User: A glutamate sits in a target loop, with a glutamine just before it and an arginine two places on. The protein is aspartate 1-decarboxylase from Cyanobacteriota, and its partner here is a 78-residue minibinder.

Target: MHRTFLFSKIHHCTLTETNLEYVGSISIDQTLLDAAGIVPYEQVQVVNMNNGERLVTYAIPAPADSGAVELNGAAARLGTRGDRVIIMTYAQLTSEEIEGFEPRVVLVDQENRVIEDAPVVNASTPELCLT

Starting binder: GIKEEIEYLFEKIEGELNKEMSIEETKKILKEVARKVKEKYGELSDEDLKEIIRIFYRFTGVSAKDWYEYLAALEEVQ

This is the structural model for those sequences.
């Protein structure tokens, strides 16, 4: 049996550009992709905090350290520059894969630079935070 | 600090910035900002040069497609 889990998340990054005439995708600074473990052409879900829009698209790399997060093509109609978005991937995990699994969460500043990479503890993880 | 100075300089010229600027026009503006920051703070690190470009993108919404062109232009100021 497979169950769908959050695999990775880039939390509250800022849209830096929308380009209606570009081929549909989301362009993401390579450093953010690396931090989140997202590879080129991987399916992502994008949620826009400013307007409530949700879309499914694929990720393409933008230059490392550029801070770029850009909606392209039809996706460009679902946000404006300065909007805050959440970028997520999901994975289908077997019962064995759930054990020890931790989704990856990437936090960023207003220039989309990584400020923290914190694991999320799940019920099947034996690792616990000490008090 | 340097980030705040960069932001201040772009705020002063915000009315001259737009998404349709040519690469050459953009390079001139970026170089002038870098020169002014360098005059105030001395030598700029590679990260400082990148910060100039990132803040420019934030003010204008220009695509990051020309990132390497702009970075190379700023390295010439050093």
């Amino acid at each position: 049996m497979h169950r769908t889990f959050l695999f990775s998340k880039i939390h509250h990054c800022t849209l830096t550009e929308t380009n209606l005439e570009y081929v549909g995708s989301i362009s993401i600074d390579q450093t953010l992709l690396d931090a989140a473990g997202i590879v080129p052409y991987e399916q992502v879900q994008v949620v826009n905090m400013n307007n409530g829009e949700r879309l499914v698209t694929y990720a393409i790399p933008a230059p490392a350290d550029s801070g770029a997060v850009e909606l392209n093509g039809a996706a460009a109609r679902l946000g404006t520059r300065g909007d805050r978005v959440i970028i997520m991937t999901y994975a289908q995990l077997t019962s064995e894969e759930i054990e020890g699994f931790e989704p990856r969460v990437v936090l960023v500043d207003q220039e989309n630079r990584v400020i923290e990479d914190a694991p999320v503890v799940n019920a099947s993880t034996p690792e616990l935070c000490l008090t | 600090g340097i980030k705040e100075e960069i932001e201040y300089l772009f705020e002063k010229i915000e009315g001259e910035l737009n998404k349709e600027m040519s690469i050459e026009e953009t390079k001139k503006i970026l170089k002038e900002v870098a020169r002014k920051v360098k005059e105030k703070y001395g030598e700029l690190s590679d990260e400082d040069l990148k910060e100039i470009i990132r803040i420019f993108y934030r003010f204008t919404g220009v695509s990051a497609k020309d990132w390497y062109e702009y970075l190379a232009a700023l390295e010439e100021v050093q």

How are substitutions in the binder judged?

Model: Each round is compared with the best design so far. All structures and effects on binding come from computation, not measurement.

User: What does Y57->W do in the binder's third helix?

Model: The variant is predicted to bind more weakly. Neither it nor the starting design has a reliable placement on the target, so contacts cannot say why.

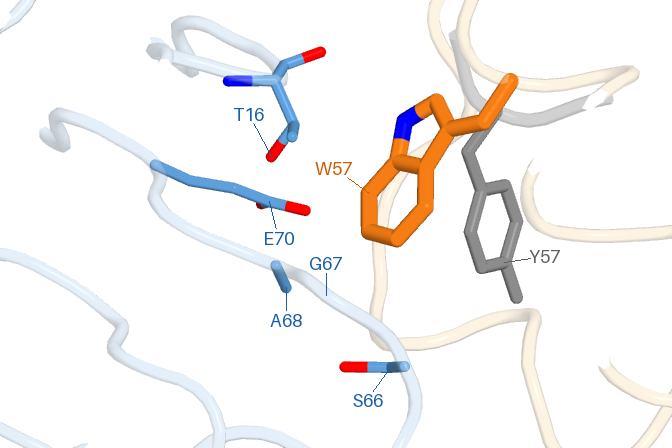
Y57->W near target T16, S66 and E70, with the old side chain gray, the new one orange and target residues blue. These views use one predicted model apiece and draw its polar contacts as dashes; the description keeps to bonds found in a majority of the models.

User: And S63->M, in a binder loop?

Model: A weaker binder is expected. The side chain becomes longer and hydrophobic, but the binding mode stays uncertain.

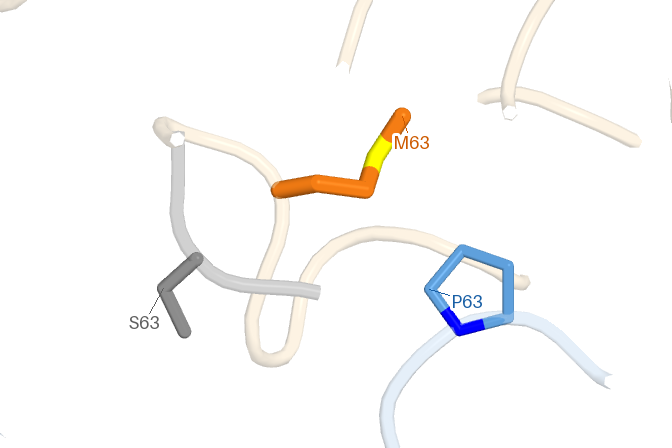
S63->M near target P63, with the old binder laid onto the new pose.

User: What about R54->K in helix 3?

Model: It is predicted to bind more weakly. Lysine keeps the positive charge with fewer hydrogen-bond donors, though no dependable pose links that to the result.

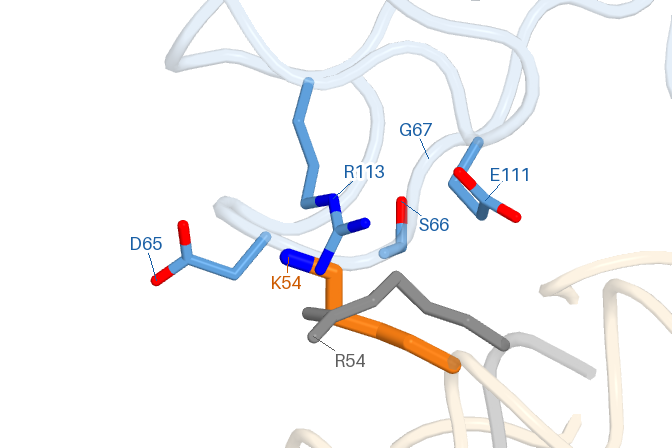
R54->K near target D65, S66, E111 and R113.

User: How does W67->Y fare in helix 4?

Model: This too is expected to be a weaker binder. The ring is smaller and the docking still unresolved, so the starting design stays.

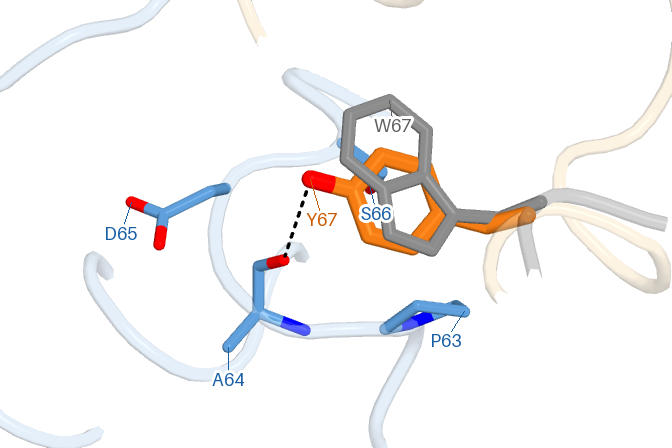
W67->Y near target P63, A64, D65 and S66.

User: What comes of T60->S in helix 3?

Model: It is predicted to bind more tightly, and is carried forward. The model now places the binder with confidence, its S60 just brushing target R81. So light a contact explains little, though shedding a methyl group may let the helix settle.

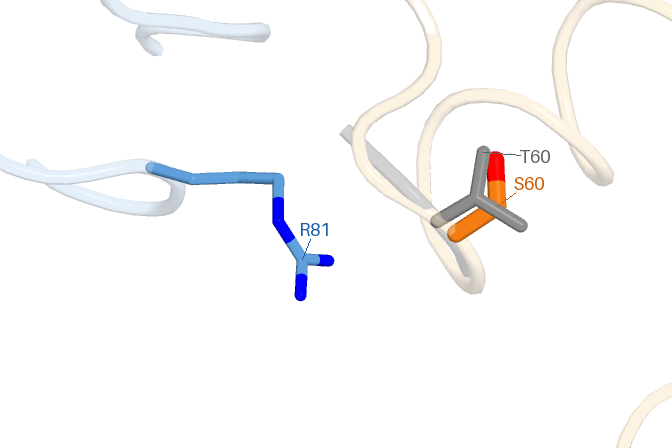
T60->S near target R81.

User: And the loop substitution together with the helix 4 one in K19->Y + W67->Y?

Model: The pair is expected to bind much more weakly. Binder K19 normally forms a salt bridge with target E17 and a hydrogen bond to the T18 backbone, while binder W67 rests on target P63, D65 and S66. With both tyrosines the placement becomes unreliable, and this round cannot apportion the loss.

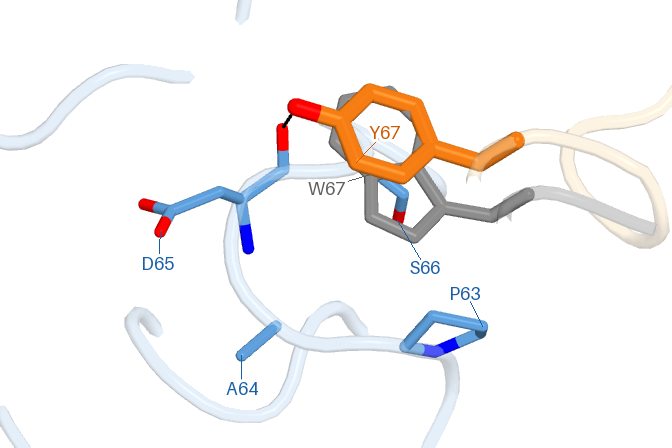
W67->Y beside target P63, A64, D65 and S66.

User: What happens with E51->S + Y68->E, in helices 3 and 4?

Model: A much stronger binder is expected, and both substitutions are kept. Binder E51 lies close to target E111, acid against acid, whereas S51 hydrogen-bonds to it. Binder R54 gains a salt bridge to that glutamate, and binder E7 is no longer near it. Meanwhile, binder R58 gives up its bridge to E111 and its packing against target Q110, and position 68 lets go of target P63. Relief of repulsion is a plausible reason, but neither substitution is tested alone.

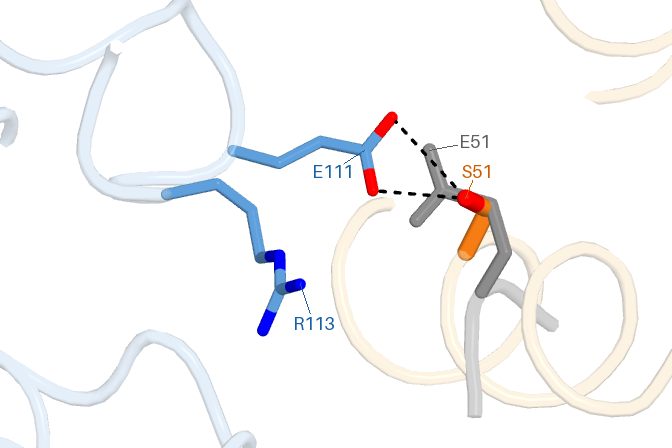
E51->S near target E111 and R113.

User: What does R54->G do?

Model: The prediction is far weaker binding. Besides bridging to target E111, the arginine hydrogen-bonds to the D65 backbone and lies against S66 and R113, despite sharing the latter's charge. Glycine only grazes the target's P63 to S66 loop, and the binder shifts. Binder K3 trades target E111 for D65, and binder K19 loses its bonds to target E17 and T18. New contacts from binder Y57 and R58 evidently do not compensate, suggesting that R54 anchors the pose.

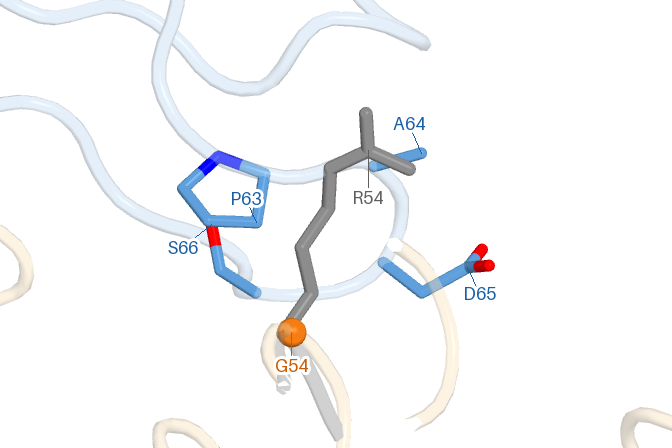
R54->G near target P63 to S66, with the old binder laid onto the new pose.

User: And A64->Y, in the loop before the binder's fourth helix?

Model: It is predicted to bind more weakly. The tyrosine keeps alanine's backbone hydrogen bond to target E70, hydrogen-bonds to target S27, and touches target A62, P63 and A68. Binder K50 also meets target D65. However, binder W67 loses a hydrogen bond to the backbone of target A64, so the added bulk may disturb a neighbour's fit.

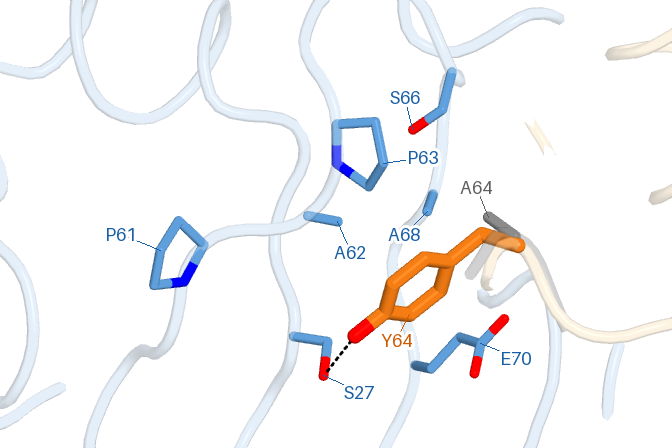
A64->Y among target S27, A62, P63, A68 and E70.

User: What about R58->Q in helix 3?

Model: That is expected to be a much weaker binder, with no trustworthy pose. Binder R58 hydrogen-bonds to target R81 through its backbone, which glutamine could also do. That contact does not explain the drop; the arginine's charge or reach may matter.

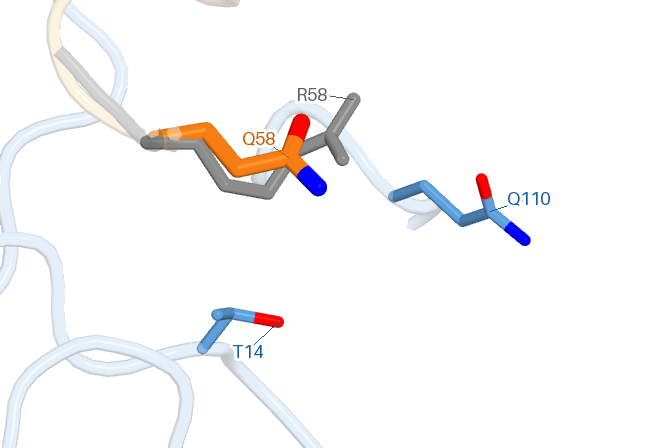
R58->Q near target T14 and Q110, with the variant laid onto the earlier design's pose.

User: How does G61->T + W67->F turn out?

Model: Weaker binding is predicted. Binder loop position 61 still only skims target E17 and R81. Phenylalanine covers the same target residues as tryptophan, but has no ring NH and loses the hydrogen bond to target A64. Binder K19 also parts from target E17 and T18, while a backbone bond to target R81 passes from binder F59 to S60. Either substitution could be responsible.

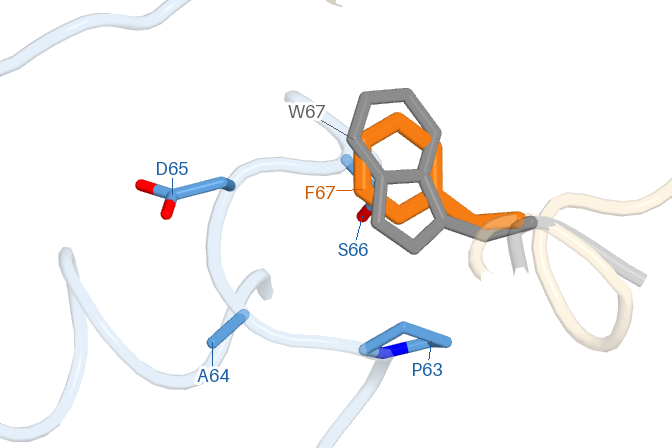
W67->F beside target P63, A64, D65 and S66.

User: And R54->F + I55->V, side by side in helix 3?

Model: Together they are predicted to bind far more weakly, and the docking becomes uncertain. Both original residues contact target E111. Phenylalanine cannot form arginine's salt bridge, and valine offers less packing surface than isoleucine. The glycine result makes position 54 a likely contributor, but valine's share is unknown.

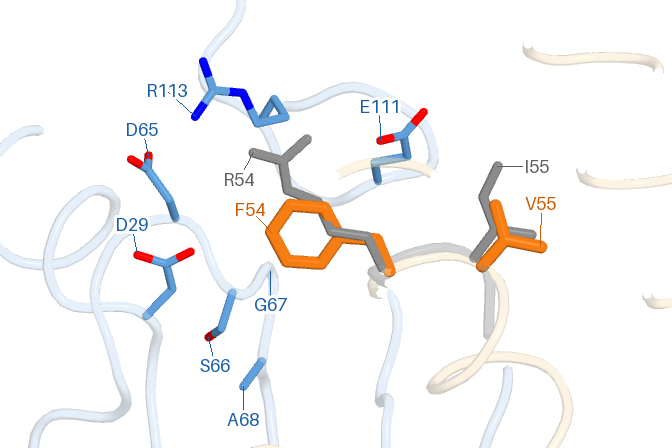
R54->F + I55->V near target D65, S66, E111 and R113, with the variant laid onto the earlier design's pose.

User: What is the effect of E7->F + R58->F?

Model: A far weaker binder is expected, again without a settled placement. Binder E7, in helix 1, only fringes target Q110, while binder R58 has its backbone bond to target R81. The loss fits the glutamine result at position 58, though position 7 could contribute too.

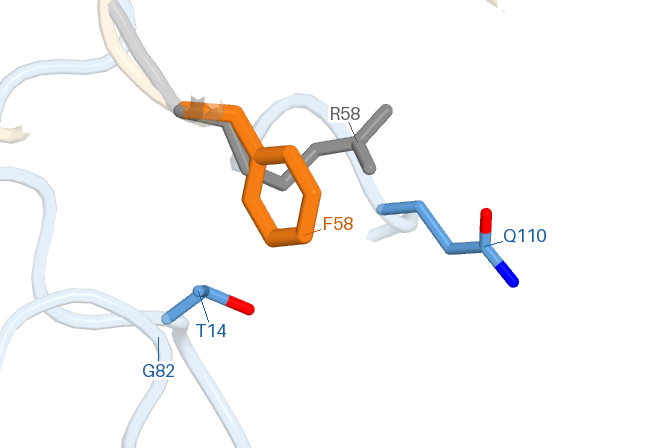
R58->F near target T14, G82 and Q110, with the variant laid onto the earlier design's pose.

User: What does K19->S do?

Model: Predicted binding is essentially unchanged, and the lysine stays. Serine makes no lasting target contact, so the lysine's bonds to target E17 and T18 appear dispensable. Exposed salt bridges often add little because water competes for both charges. Losing this one therefore seems insufficient to explain the double-tyrosine round.

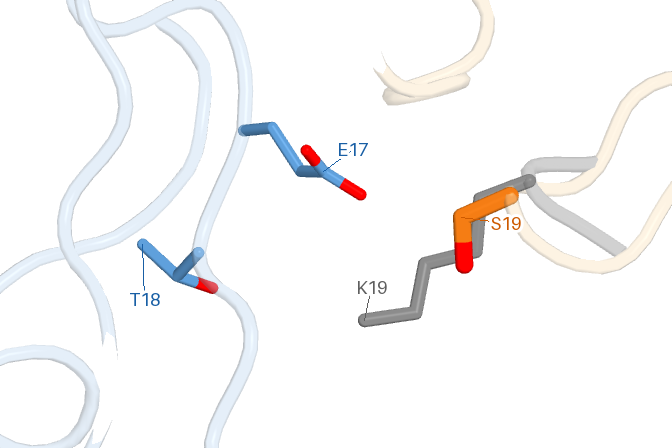
K19->S near target E17 and T18.

User: And S63->M on the best design so far?

Model: Here it is predicted to bind more tightly, and it is kept. The serine lies at the edge of target Y22 and E70, the methionine at the edge of E17, N19 and E70. Such faint contacts do not account for the gain. Since this substitution sets the starting design back, its effect seems to depend on the rest of the binder.

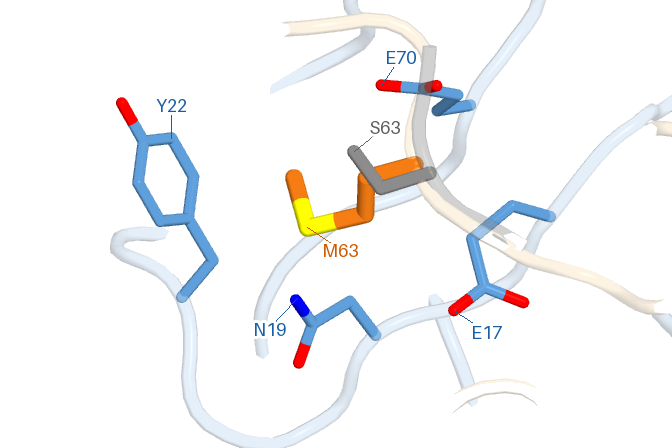
S63->M near target E17, N19, Y22 and E70.

User: What about W67->F by itself?

Model: It is expected to bind much more weakly. Both rings lie against target P63, D65 and S66, and binder K50 gains contact with D65, so the contacts reveal no obvious loss. Tryptophan's broader ring may cover this loop better, which would fit the setbacks in every round with tyrosine or phenylalanine here.

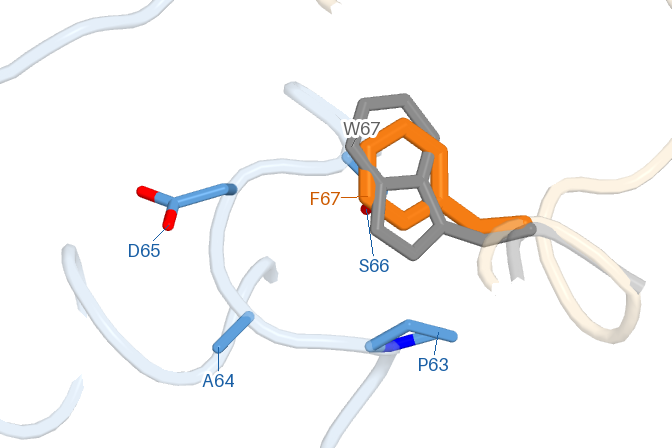
W67->F against target P63, A64, D65 and S66.

User: And L9->Q in helix 1?

Model: The model predicts weaker binding. Neither residue has a persistent target contact, so any cause is probably indirect, perhaps a polar group unsettling the binder's own packing.

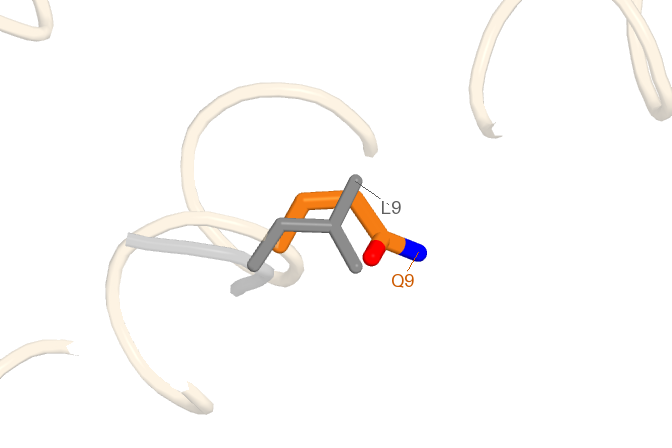
L9->Q, with no target residue close enough to be drawn.

User: Which design comes out best overall, and what does this target want?

Model: The best carries E51->S + T60->S + S63->M + Y68->E. It has a confidently modelled interface and is predicted to bind much more tightly than the start.

Final binder: GIKEEIEYLFEKIEGELNKEMSIEETKKILKEVARKVKEKYGELSDEDLKSIIRIFYRFSGVMAKDWEEYLAALEEVQ

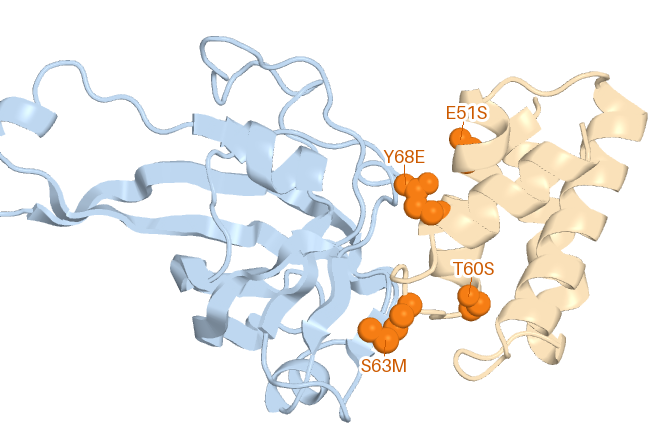
The whole final complex, with the target pale blue, the binder pale orange and side chains that differ from the start as orange spheres.

The predictions favor surrounding target E111 with positive charges and hydrogen-bond donors. Binder K3 and R54 form salt bridges to it, S51 adds a hydrogen bond, and I55 supplies packing. Along the target's P63 to S66 loop they favor tryptophan at binder position 67, with binder K50 pairing with target D65.

Backbone hydrogen bonds join binder R58 and F59 to target R81, and binder A64 to target E70. Arginine is preferred at binder position 58, where it also bonds to the target Q110 backbone. Serine suits binder position 60, methionine suits 63 once the other substitutions are present, and 19 tolerates serine.

The predictions argue against replacing binder R54 or R58, shrinking the ring at 67, putting tyrosine at 64 or glutamine at 9, and probably against placing an acid beside target E111.